Biochemist: The starting design is an 81-residue minibinder against an EthD domain-containing protein from Chloroflexota.

The target sequence is: MYKLVILFEQPLDEQEFQVNWQKFMGLAEKLPRLRREIVSRVEQVVHAPDGRQYTRIHELIFDSRDALETALQSKAGLAAGQFLQAFTLGRMVLLTAEHMEAGEKDFRK

The binder starts as: NEWEEHFKNGGPIIKETIREAIKANGRDEKDRKELKKKVEEVAEADDLIDFDKVRELVKEYAGVDLDDGVQLWLFYEELLY

This is the structural model for those sequences.
């Protein structure tokens, strides 16, 4: 599986960020071929060499790199991306990664 | 073009860096507006946006060849927003 990961930087206005981020979630959930959405609230940045602070981790998981790129090429991908850029003004880290996970049942082998 | 390396190393894809890449390619603000218009035409041509065409336009006008689909997507969004 393959994923797009968004690390949202600490906002100037947390309440405004929360409203916009909820709207972004609504747009992202319309992406074709999306398999899973994982959201984590950052409690503490333990170590960052550049001192950057983050508030959210947002993971969008697809079957493959092709599935992710096709989703971004769609009209839904355009709308999600347009809103993402508009409310963050580029204050984010965007990365792609191979996604691998195991269930609790798999740990016993 | 030094801006190609900037983007490939994860440098910011924002209006300022896009304009600087276009300028470094010997183009001006008229060319940036023309690029935006042509990219809008590609976006409206089909249900799926032809990112191969977007890649070609970005290379022609900004002098950078972005072969990563997620980077192209960000560049595209920043051009249109």

How does it sit?

Structural biologist: Every structure and binding effect described here is predicted by computation, not measured. The binder lays its fifth helix against a largely helical patch of the target. From that helix, Val70 touches the target's Leu72 and Thr96, while Leu74 meets Gln85 and Leu94. Trp73 rests on the target's Leu72 and Gly81 and hydrogen-bonds to the Gly77 backbone. The binder's Tyr76, Glu77 and Tyr81 cover the stretch from target Leu78 to Ala86. Alongside, its Ile49 and Phe51 lean on target Gln73.

Biochemist: What happens on changing the binder's isoleucine 49 to asparagine?

Structural biologist: Predicted affinity is lower, so the start remains the baseline. Ile49 shares a backbone hydrogen bond with target Gln73 and lies against both Gln73 and Leu78. The mutant cannot be placed reliably, but a polar amide is probably a poor substitute for hydrocarbon beside a leucine.

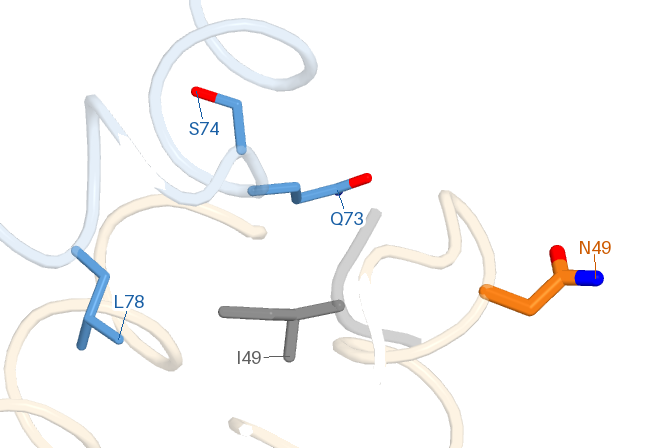
Isoleucine 49 (gray) to asparagine (orange), overlaid on the baseline pose, with target Gln73, Ser74 and Leu78 in blue. Here and below, any dashes link polar atoms that lie close in one sampled model; the discussion ignores those that don't recur across predictions.

Biochemist: And alanine 43 to valine, in the third helix?

Structural biologist: The modelled interaction gets weaker. Ala43 hydrogen-bonds through its backbone to target Lys75. Valine branches close to the backbone and suits helices less well, which might disturb that arrangement, though there is no dependable pose to check this against.

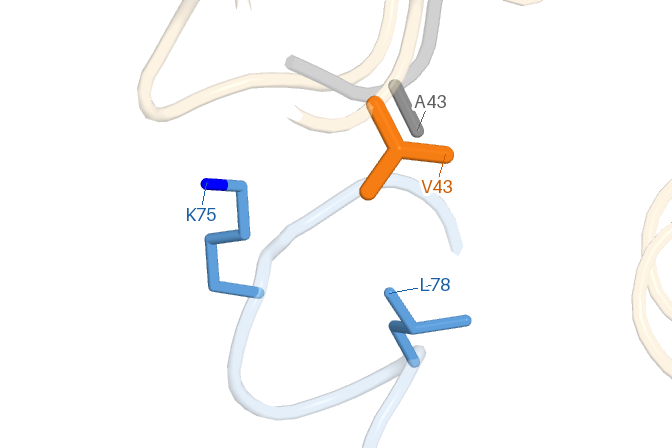
Alanine 43 to valine, near target Lys75 and Leu78.

Biochemist: What about glutamate 78 to alanine together with tyrosine 81 to alanine?

Structural biologist: Predicted affinity is higher, and both mutations enter the baseline. Binder position 78 only grazes target Gln85 before and after. The terminal Tyr81 lies against target Gln82 and Ala86, whereas its replacement finds no stable partner in this design. The contacts don't explain the gain, and neither mutation can be credited alone.

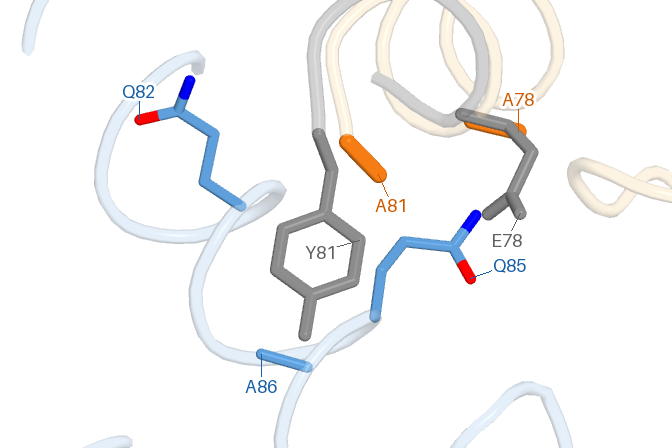
Glutamate 78 and tyrosine 81 to alanine, with target Gln82, Gln85 and Ala86.

Biochemist: Suppose we combine alanine 43 to glutamine with glutamate 77 to tryptophan.

Structural biologist: That weakens the modelled interaction. Gln43 loses the backbone bond to target Lys75. Glu77 contacts target Leu78, Gly81 and Gln82 and hydrogen-bonds to the Gln82 backbone, while tryptophan meets Gly81 and Gln85. The binder shifts, its Glu44 forming a salt bridge with Lys75 and its Ile49 no longer resting on Gln73. The large ring may force that movement, but either mutation could be responsible.

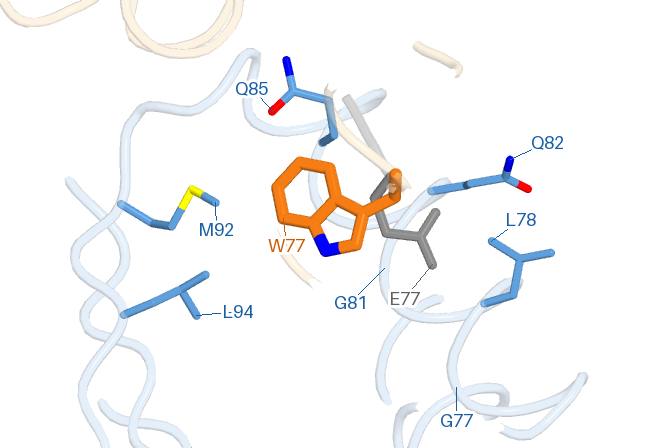
Glutamate 77 to tryptophan, with target residues including Leu78, Gly81, Gln82 and Gln85.

Biochemist: How does tyrosine 76 to methionine fare?

Structural biologist: The modelled interaction gets much stronger, and Met76 joins the baseline. The tyrosine sits against target Leu78, which methionine only brushes, and the binder's Trp73 loses a hydrogen bond to the backbone of target Leu72. Those losses don't account for the improvement. Perhaps a flexible, nonpolar chain is easier to accommodate here than a rigid ring.

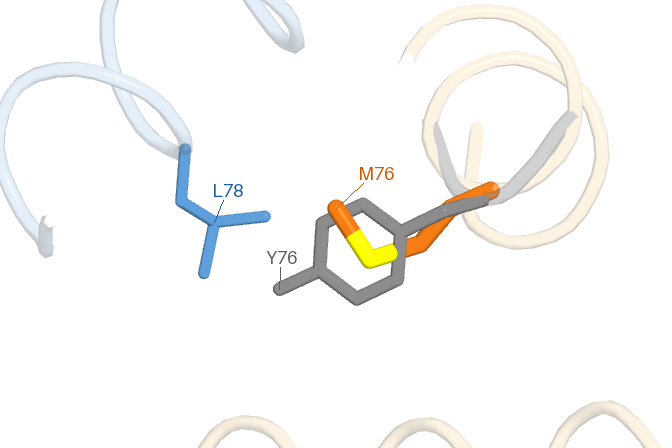
Tyrosine 76 to methionine, beside target Leu78.

Biochemist: What does phenylalanine 51 to threonine do in the fourth helix?

Structural biologist: Predicted affinity is far lower. Both residues touch target Gln73, and binder Trp73 even regains its bond to the Leu72 backbone, so the contacts offer no clear cause. A broad aromatic face may cover the glutamine better, or support the binder's own fold.

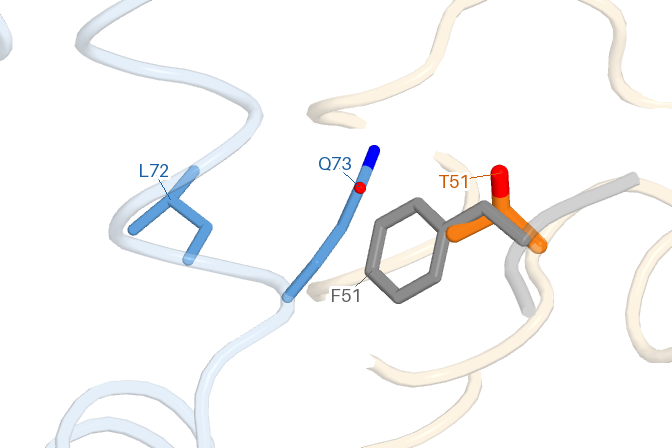
Phenylalanine 51 to threonine, with target Leu72 and Gln73.

Biochemist: And isoleucine 13 to leucine, paired with alanine 78 to threonine?

Structural biologist: The pair makes the modelled interaction much weaker. In its loop, residue 13 keeps a faint contact with target Gln85 and adds another with Gly90. Thr78 forms a hydrogen bond to Gln85, which alanine only skims. That bond may not repay the cost of shedding water or putting threonine in a helix, but the two mutations' effects can't be separated.

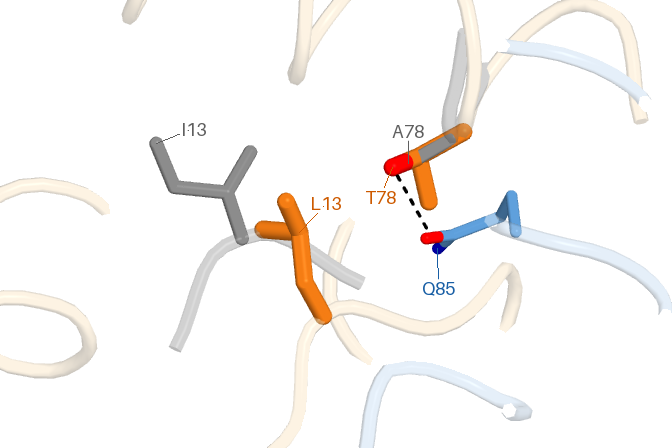
Isoleucine 13 to leucine and alanine 78 to threonine, around target Gln85.

Biochemist: What about glutamate 77 to phenylalanine, on its own?

Structural biologist: This design has lower predicted affinity. The ring keeps the contacts with target Leu78, Gly81 and Gln82 and adds Gln85, while binder Trp73 reaches target Leu84. The hydrogen bond to the Gln82 backbone disappears. Touching more residues need not mean fitting better, and the ring may be too bulky so close to the target helix.

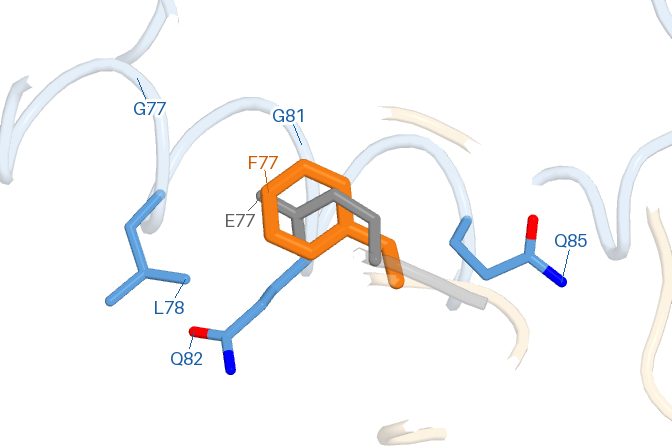
Glutamate 77 to phenylalanine, facing target Gly77, Leu78, Gly81, Gln82 and Gln85.

Biochemist: What follows from tryptophan 73 to methionine?

Structural biologist: A much weaker modelled interaction. Methionine still reaches target Leu72, but gives up Gly81 and the hydrogen bond to the Gly77 backbone. Binder Glu77 also loses its Leu78 contact and its bond to Gln82. Glycines leave the target's backbone exposed, and tryptophan seems suited to that surface, with a flat ring to cover it and an NH to donate to a carbonyl.

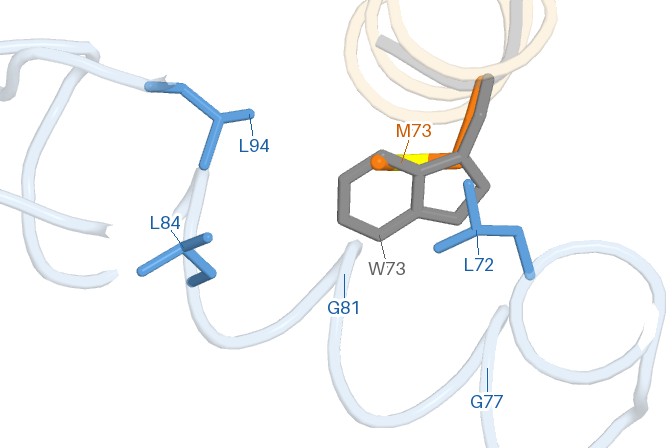
Tryptophan 73 to methionine, among target Leu72, Gly77, Gly81, Leu84 and Leu94.

Biochemist: In the third helix, how about glutamate 44 to phenylalanine?

Structural biologist: Predicted affinity is about the same, so the baseline keeps glutamate. Glu44 hardly reaches target Lys75, whereas phenylalanine settles against Leu78, and binder Leu74 picks up contact with target Gln85. The added nonpolar contact apparently brings little net benefit here.

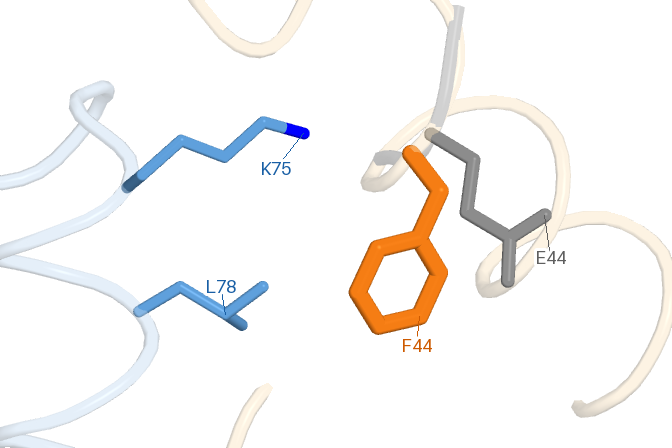
Glutamate 44 to phenylalanine, near target Lys75 and Leu78.

Biochemist: And glutamate 77 to histidine?

Structural biologist: The modelled interaction weakens. Histidine preserves the contacts with target Leu78, Gly81 and Gln82, including the bond to the Gln82 backbone, and binder Trp73 gains Leu84. Losing that bond therefore can't be the common explanation at this position. Ring bulk is a likelier one.

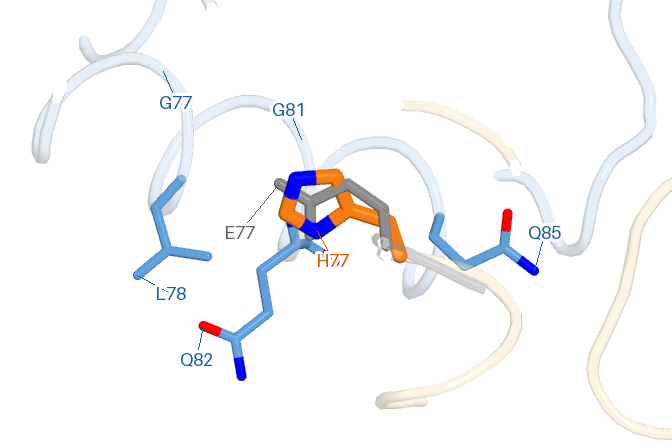
Glutamate 77 to histidine, with target residues including Leu78, Gly81 and Gln82.

Biochemist: Take aspartate 46 to leucine with tryptophan 73 to threonine. What then?

Structural biologist: Predicted affinity falls far below the baseline's, and the binder's placement becomes uncertain. In the baseline, the loop residue Asp46 bonds through its backbone to target Lys75, and Trp73 spans Leu72, Gly77 and Gly81. Threonine is probably too short to do the same, in keeping with the methionine result, although the loop mutation may contribute.

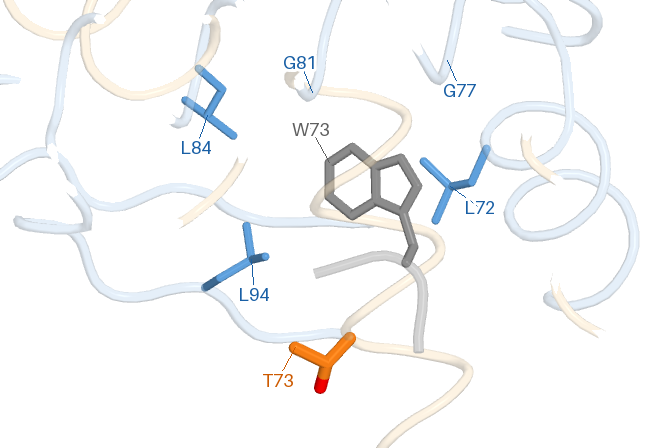
Tryptophan 73 to threonine, overlaid on the baseline pose, with target residues including Leu72, Gly77 and Gly81.

Biochemist: How about leucine 74 to lysine plus leucine 80 to alanine?

Structural biologist: The modelled interaction is far weaker, with no trustworthy pose. In the baseline, Leu74 rests on Leu94 in a target strand, and Leu80 lightly touches target Leu78. A charge beside a nonpolar patch could be costly, as could trimming Leu80, and this design doesn't distinguish them.

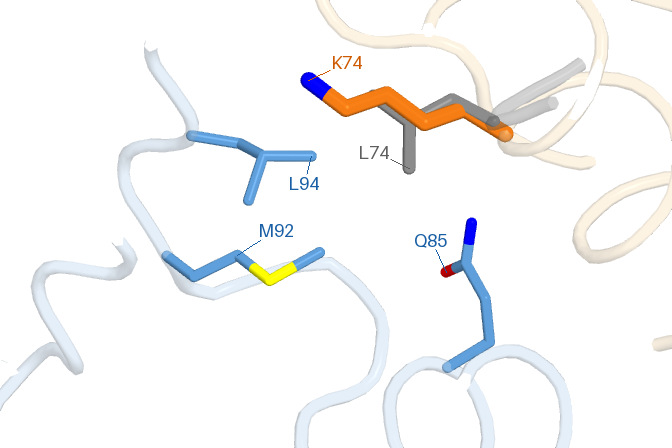
Leucine 74 to lysine, overlaid on the baseline pose, with target Gln85, Met92 and Leu94.

Biochemist: What does alanine 43 to serine give?

Structural biologist: Essentially unchanged predicted affinity, so alanine stays. Serine retains the backbone bond to target Lys75, and binder Leu74 gains contact with target Gln85. Taken with valine and, less cleanly, glutamine, this suggests that position 43 prefers a small residue.

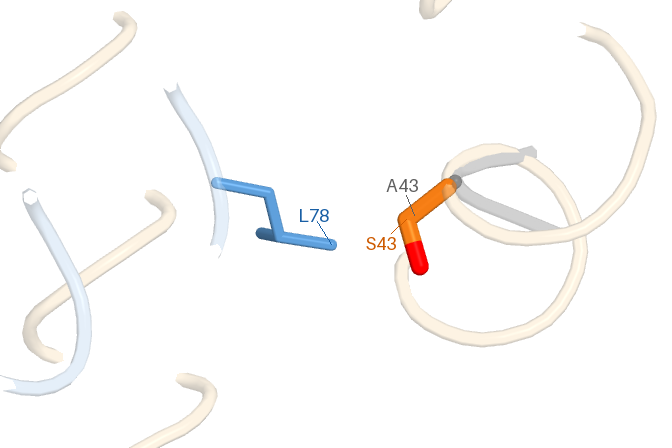
Alanine 43 to serine, shown with target Leu78.

Biochemist: And glutamate 77 to alanine?

Structural biologist: Predicted affinity is much higher, and Ala77 is carried into the baseline. Alanine touches only target Gly81, giving up Leu78, Gln82 and the hydrogen bond. Its neighbours in the binder gain, however: Trp73 reaches target Leu4, Leu74 meets Gln85, and Met76 settles onto Leu78. A methyl group opposite a glycine plausibly lets the helices nest more closely, which would also fit the results for all three rings here.

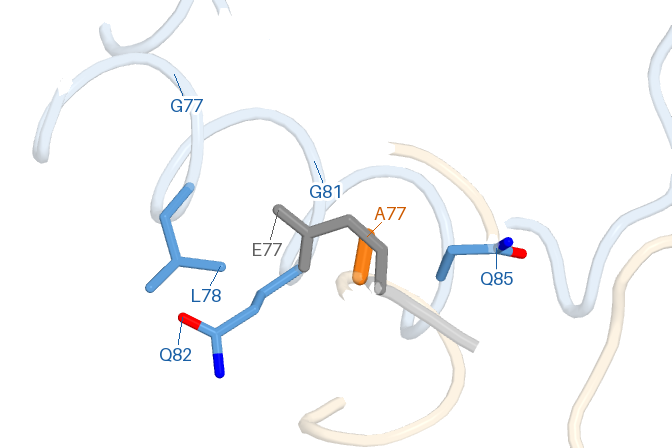
Glutamate 77 to alanine, opposite target Gly77, Leu78, Gly81, Gln82 and Gln85.

Biochemist: What about leucine 74 to threonine?

Structural biologist: The modelled interaction holds roughly steady, and the baseline keeps leucine. Threonine maintains contact with target Leu94, but loses both the packing and the backbone hydrogen bond with Gln85. Its methyl group may supply enough nonpolar surface, and those Gln85 contacts appear dispensable.

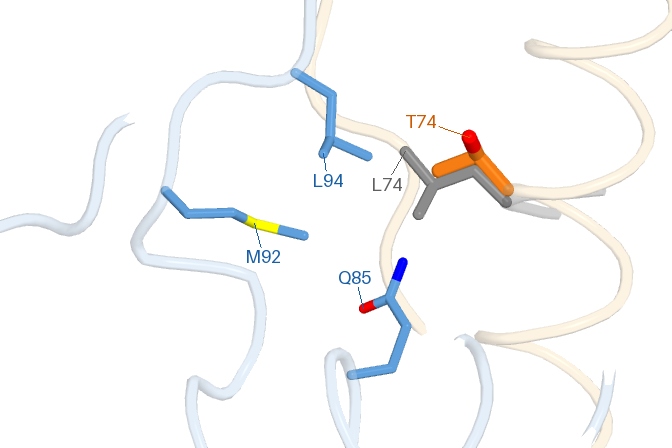
Leucine 74 to threonine, near target Gln85, Met92 and Leu94.

Biochemist: Which design comes out best overall?

Structural biologist: The one combining tyrosine 76 to methionine with glutamate 77, glutamate 78 and tyrosine 81 each to alanine. Its predicted affinity is far higher than the start's, and its interface is modelled with confidence. In this setting, binder Ala78 rests on target Gln85, Leu80 on Leu78 and Gln82, and Ala81 on Gln82 and Ala86.

Its sequence is: NEWEEHFKNGGPIIKETIREAIKANGRDEKDRKELKKKVEEVAEADDLIDFDKVRELVKEYAGVDLDDGVQLWLFMAALLA

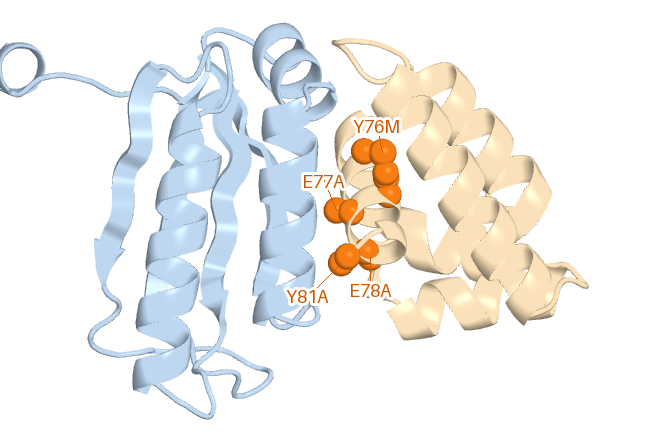
The whole final complex, with the target pale blue, the binder pale orange and side chains that differ from the start as orange spheres.

Biochemist: So what does this target want from a binder?

Structural biologist: The predictions favor a helix fitted closely over the target's Gly77 and Gly81, with tryptophan at binder position 73 as the anchor and alanine a turn away at 77. Around them, they favor methionine at 76 against target Leu78, and alanines at 78 and 81, though those two are supported only as a pair. Position 74 takes leucine or threonine against target Leu94. Beside the helix, they favor nonpolar Ile49 and aromatic Phe51 at target Gln73, and a small residue at 43. The binder's Val70 and Leu48 also line the interface, but no design varies them.

The predictions argue against rings at binder position 77, smaller replacements for Trp73 or Phe51, asparagine at 49 and valine at 43. Lysine at 74 and threonine at 78 are suspect too, although each appears only alongside another mutation. On this surface, a close modelled fit seems to matter more than an extra contact or hydrogen bond.